# Minibinder substitutions against a Pseudonocardiaceae aminoglycoside phosphotransferase domain-containing protein

Target sequence: MRAALSTLLDGIPCSATPELRTSTDLPESWWQELRTSLTALAATERTHLRQADLTRRLAVFFGDRPGDTTIGQWSAAHTDLHWANLLRSDTTPHCVLLDWEGWGRAPAGYDAACLYAHSLLAPATAAQVATALGAQLHARDGLLAQLYVTTRLLMRVDQGDYPDMVIPLHRNAERALDLLAVTRR

Starting minibinder sequence: MELEIKDVSPEEVVEILEKHGVVLLSSDPFSEEEFLKELFERLKGSGDLQGFFVEDGIPNFFIQKKEN

The two are predicted to dock like this:
Amino acid sequence: MRAALSTLLDGIPCSATPELRTSTDLPESWWQELRTSLTALAATERTHLRQADLTRRLAVFFGDRPGDTTIGQWSAAHTDLHWANLLRSDTTPHCVLLDWEGWGRAPAGYDAACLYAHSLLAPATAAQVATALGAQLHARDGLLAQLYVTTRLLMRVDQGDYPDMVIPLHRNAERALDLLAVTRR
Amino acid sequence: MELEIKDVSPEEVVEILEKHGVVLLSSDPFSEEEFLKELFERLKGSGDLQGFFVEDGIPNFFIQKKEN
């Protein structure tokens, strides 16, 4: 591994909280850099989420409604992507991803699912996430990842986090279930 | 600030970070999972910032010391 000295980190978090509570206006270059960074992750053997755990969790929350929960494509992911872990700067187009301790293999589209779920209180920004990351977000594996992420956040609500998000999270799950039913045709 | 490139171990990354407050990794650290696992174990509980971005096709992973 090669190292160099550098200047201190530039930018501020996009939100003080993981969930985005008010819309933010990010330039197209910021979204492009986010997409580039997420696609640049190397393959890894480190596993964040196992198939059996995903299948069990979805059965507990949704019964048989998700259908076959086998993930077709696994890839390296940040796994804790939310608005407090993303930097923006008014002077540079950099999108900096913070807090990498949880990185590992996860369903394709898992990071997109995380960020989308954390955007549900800010519909205009949620639409921007869906535009920037939609290819993986709306594929079958991404829809299953959205269901799994929704269960994670709902469990955190039970612990006092995300207090305004119960209704949006349930709506998000219903939308993902409906889309899964259509793609199974 | 002037960049200096050298090969380092996870221990040496922590030493650089403690001495200088910031270190930039110029290789893709995610392709060296045992290196990164050991690095994060050594940084566990420190509160140091770990950032990643791609600039001009070049991955930039850095660690920045946070004052306690």

All structures and effects on binding were predicted computationally, and none was measured.

## F40L

F40L scored below the starting design, which remained the incumbent, or best design so far. In the binder's second helix, Phe40 had packed against target Trp100 and Glu101. The variant could not be placed reliably on the target; leucine may have covered this surface less well with the surrounding residues unchanged.

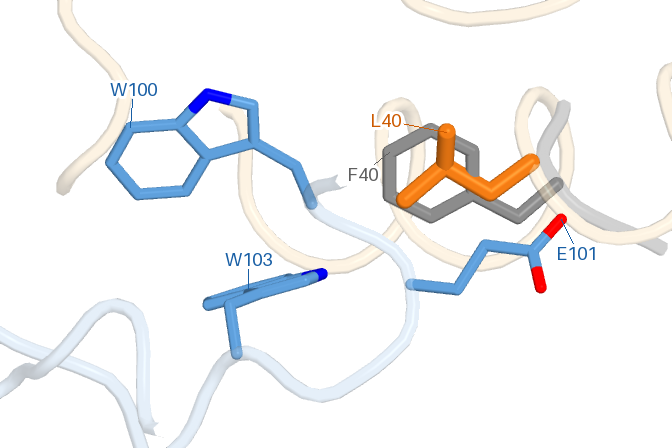
F40L overlaid on the earlier pose, with the old side chain gray, the new one orange, and target Trp100, Glu101 and Trp103 blue. These views use one predicted model apiece and draw its polar contacts as dashes; some don't hold up in repeat predictions, and the text doesn't count them.

## Q50T/F52M

Q50T/F52M reduced predicted binding. In the binder's third strand, Gln50 had hydrogen-bonded to the backbone of target Asp99 and Trp100, while Phe52 paired with the Leu97 backbone and packed against Ser37 and Trp100. The new binding mode was uncertain, and either the shorter threonine or the missing aromatic ring could have been responsible.

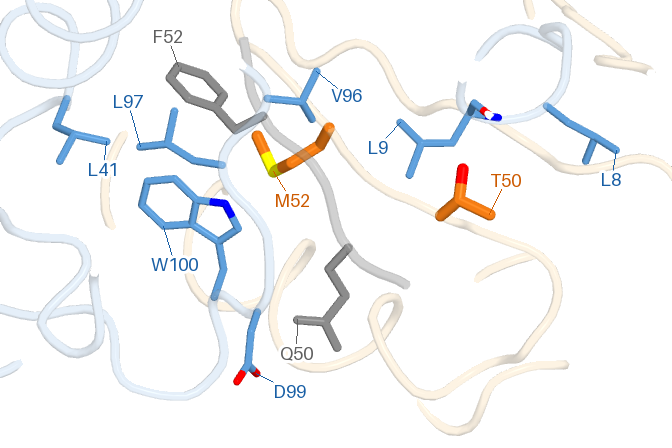
Q50T/F52M overlaid on the earlier pose, with target Leu97, Asp99 and Trp100.

## E32I/E33D

E32I/E33D was predicted to destabilize the complex. Binder Glu32, in a loop, had rested against target Met1, and helical Glu33 had hydrogen-bonded to target Thr44 and the backbone of Glu45 and Arg46. No dependable structure emerged. Aspartate may have been too short for those bonds, although its effect was not isolated.

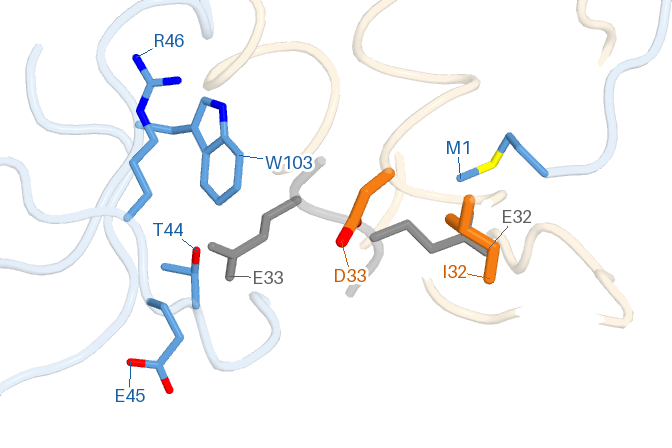
E32I/E33D overlaid on the earlier pose, with target Met1, Thr44, Glu45 and Arg46.

## E33K

E33K also scored below the incumbent. Lysine's positive amine cannot accept hydrogen bonds as the binder's glutamate could from the target's Thr44–Arg46 loop. The modelled arrangement was unreliable, but both Glu33 replacements were consistent with a need for an acceptor of the right length.

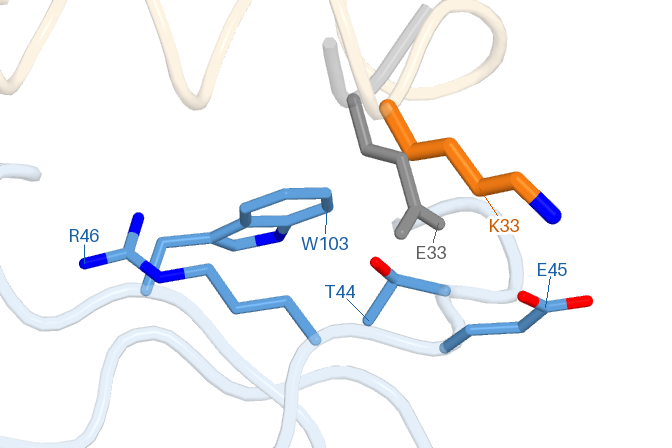
E33K with target Thr44, Glu45, Arg46 and Trp103.

## F40Y

F40Y was expected to reduce affinity. It kept the ring that had lain against target Trp100 and Glu101 and added a hydroxyl, which may have been hard to accommodate. The model did not settle on a credible complex, so this remained an inference.

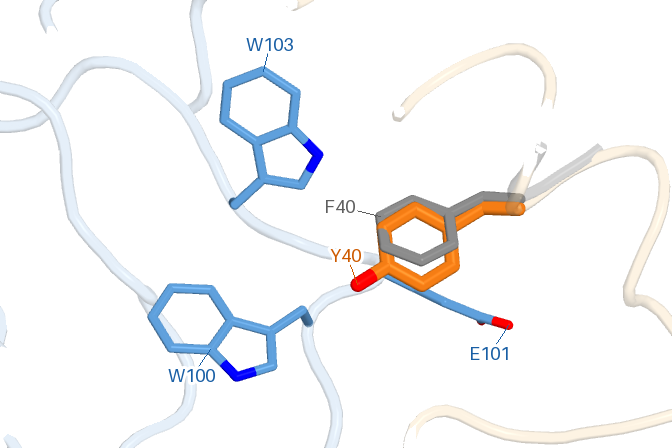
F40Y overlaid on the earlier pose, with target Trp100, Glu101 and Trp103.

## F30V/G51L

Predicted binding was reduced by F30V/G51L. Binder Phe30 had reached from a loop to target Leu41, Trp100 and Trp103, whereas Gly51, in the third strand, only grazed target Val96–Leu98 and Trp100. With the variant's position unresolved, lost hydrophobic packing from valine and crowding from leucine were both plausible.

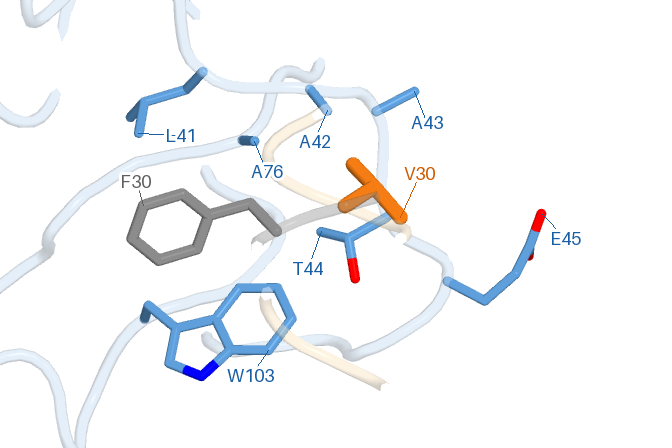
F30V overlaid on the earlier pose, with target Leu41, Thr44 and Trp103.

## L36D

L36D was predicted to destabilize the complex. Leu36, in the binder's second helix, had packed against target Trp103. Although no trustworthy pose was obtained, burying a carboxylate against an indole ring would probably be costly.

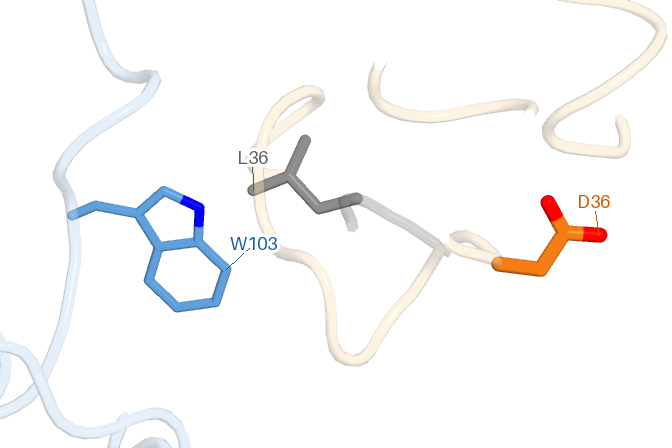
L36D overlaid on the earlier pose, with target Trp103.

## L24K

L24K improved predicted binding and became the incumbent. In the binder's second strand, lysine kept the backbone hydrogen bond to target Ala4 but lost leucine's packing against target Ser6. Binder Leu3 also stopped packing against target Leu5. These contacts did not explain the gain.

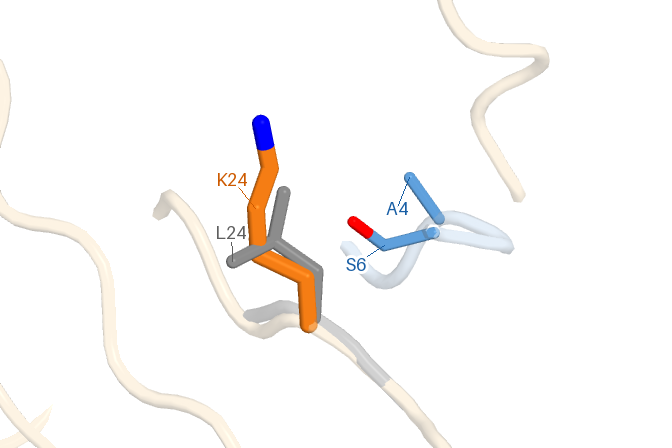
L24K with target Ala4 and Ser6.

## G21V/Q50R

G21V/Q50R scored far below the new incumbent. Binder Gly21, in a loop, had only brushed target Leu8, while Gln50 hydrogen-bonded to target Asp99, Trp100 and, in this background, Glu101. The complex could not be modelled with confidence. Valine may have strained the loop, or arginine may have disrupted those bonds despite the nearby acidic residues.

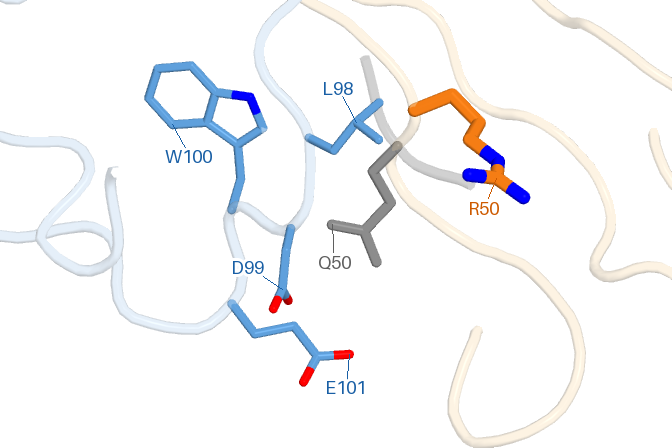
Q50R with target Leu98, Asp99, Trp100 and Glu101.

## L36M/F40L

L36M/F40L was expected to enhance affinity and was carried forward. Binder Met36 retained the packing against target Trp103, and Leu40 contacted Trp100 and Trp103 instead of Trp100 and Glu101. Elsewhere, binder Glu2 gained contact with target Ala4, while hydrogen bonds from binder Gln50 to target Glu101 and from binder Val54 to target Ser37 disappeared.

F40L alone had scored below the starting design, so its effect appeared to depend on context. Flexible methionine may have helped leucine fit against the tryptophans, but L36M was not tested alone and Lys24 was also now present.

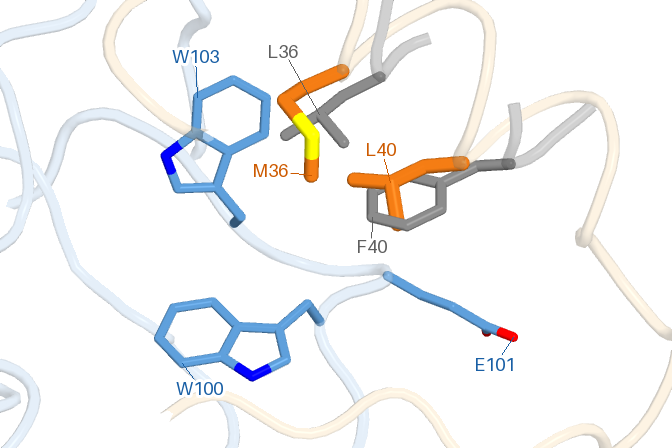
L36M/F40L with target Trp100, Glu101 and Trp103.

## V23E

V23E was predicted to destabilize the complex severely. Val23, in the binder's second strand, had made only marginal contact with target Ala3 and Ala4, and the variant's placement was doubtful. Valine favors strands, so glutamate may have disturbed the binder's own sheet.

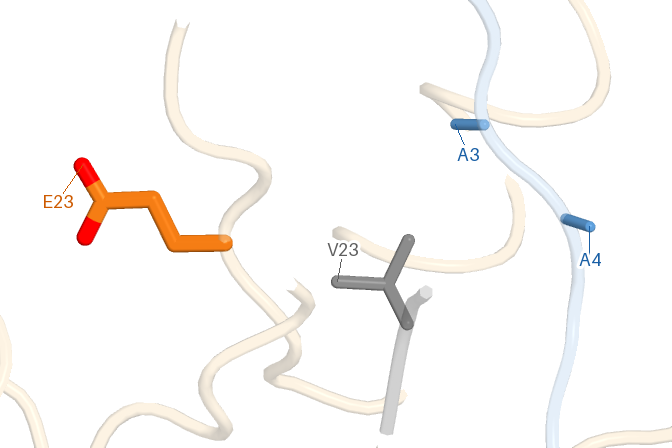
V23E overlaid on the earlier pose, with target Ala3 and Ala4.

## F53H

F53H left predicted binding essentially unchanged and was not retained. In the binder's third strand, Phe53 had packed against target Pro93 and Val96. Histidine kept the Val96 contact, exchanged Pro93 for target His94 and hydrogen-bonded to the target's Glu33. Binder Val54 and Glu55 also gained hydrogen bonds, to target Ser37 and His94 respectively. The cost of shedding water from these polar groups may have offset the added bonds.

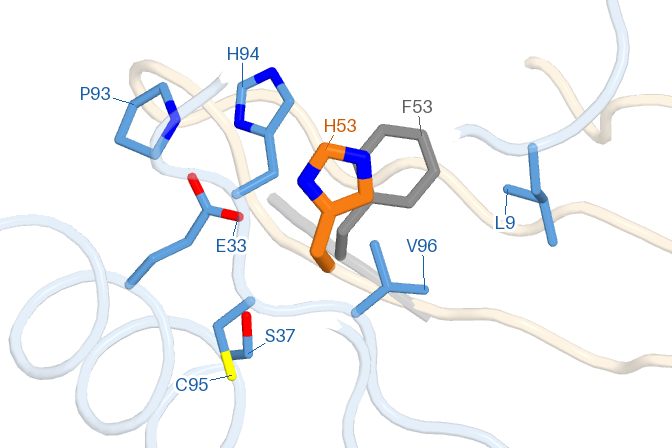
F53H with target Glu33, Pro93, His94 and Val96.

## F53Y/F62I

F53Y/F62I scored above the incumbent and replaced it. Binder Tyr53 preserved the packing against target Pro93 and Val96, while Ile62, in the fourth strand, kept the contact with target Leu9 but lost that with Val96. A salt bridge appeared between binder Glu4 and target Arg2. This bridge or isoleucine's preference for strands may have contributed, but neither substitution could be credited individually.

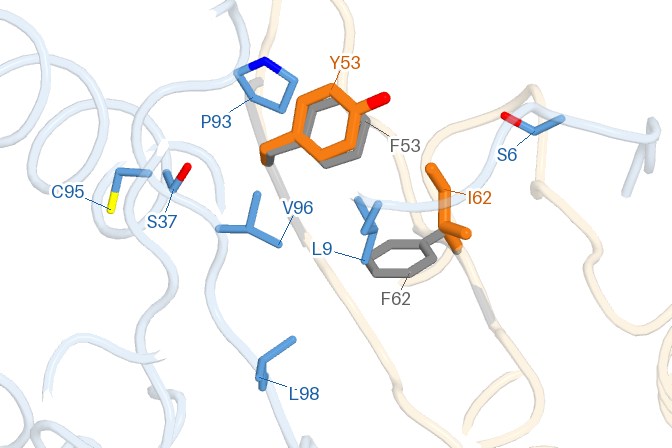
F53Y/F62I with target Leu9, Pro93 and Val96.

## K6E/V8P

K6E/V8P was expected to reduce affinity. In the binder's first strand, Lys6 had packed against target Arg2 despite their like charges, whereas glutamate made little contact with it. In the following loop, Pro8 still touched target Ala3 but lost valine's packing and backbone hydrogen bond with Met1, consistent with proline's lack of an amide hydrogen. These losses may have outweighed the charge relief and the new contacts of binder Leu3 with target Leu5 and binder Asp7 with target Met1.

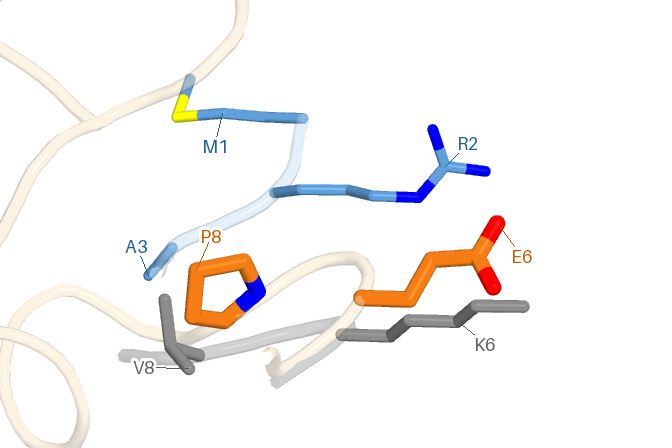
K6E/V8P with target Met1, Arg2 and Ala3.

## L49Q

Predicted binding was sharply reduced by L49Q. Leu49, in the binder's third strand, had scarcely contacted target Leu98, and the variant lacked a well-defined binding mode. So small a contact did not account for the loss; polar glutamine may have weakened packing within the binder.

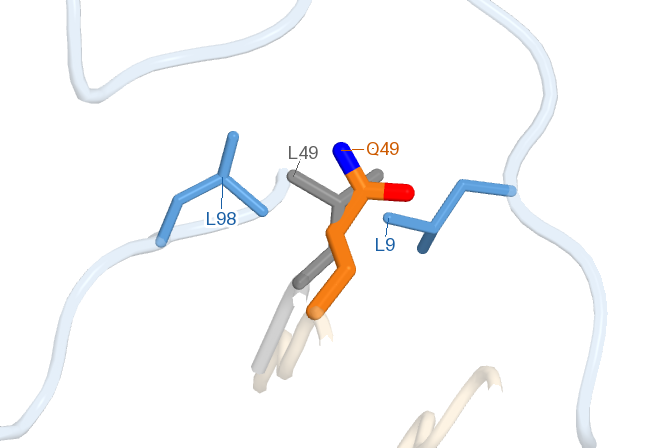
L49Q with target Leu9 and Leu98.

## L3I/H20Y

L3I/H20Y scored far below the incumbent. Binder Ile3, in a loop, kept its backbone hydrogen bond to target Leu5 and added packing there, and Tyr20, in the first helix, contacted Leu5 as histidine had. Elsewhere, binder Phe30 gained contact with target Thr44, but binder Glu33 lost its hydrogen bonds to Thr44 and the Glu45 backbone. That distant loss may have mattered, although it could not be assigned to either substitution.

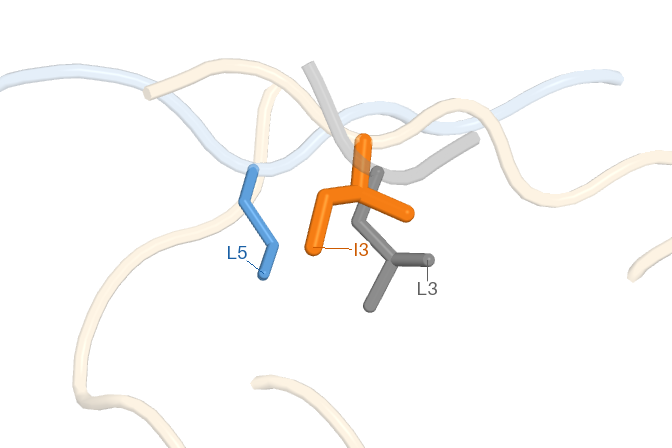
L3I with target Leu5.

## Final design and the target's preferences

The best design carried L24K/L36M/F40L/F53Y/F62I. It scored far above the starting design, and its interface was predicted with confidence.

Final sequence: MELEIKDVSPEEVVEILEKHGVVKLSSDPFSEEEFMKELLERLKGSGDLQGFYVEDGIPNFIIQKKEN

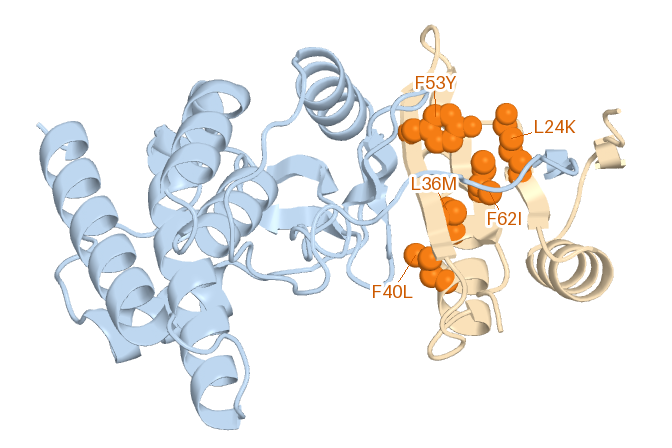
The final complex, with the target pale blue, the binder pale orange and the substituted side chains as orange spheres.

The predictions favored backbone pairing along two target segments. Binder Leu3, Ile5, Asp7, Val8, Lys24 and Ser26 hydrogen-bonded to target Met1–Leu5, while binder Gln50 and Phe52 paired with target Asp99 and Leu97. Position 24 did better with lysine than leucine, and Glu4 offered a complementary charge to target Arg2.

Around target Leu41, Trp100 and Trp103, the models favored hydrophobic binder side chains: aromatic Phe30 and Phe52, with Met36 and Leu40 as a pair. Beside this patch, they favored keeping binder Glu33 as an acceptor for the target's Thr44–Arg46 loop, and glutamine at position 50. Binder position 53 accepted several aromatic rings against target Val96, and position 62 accepted phenylalanine or isoleucine against target Leu9.

The predictions argued against aspartate at binder position 36, lysine at 33, tyrosine at 40, and polar replacements for Val23 or Leu49, even though those two made little contact with the target. Proline at 8, replacements for Gly21 or Gly51, and changes to Leu3 and His20 were also disfavored, but only in paired substitutions that left their individual effects uncertain.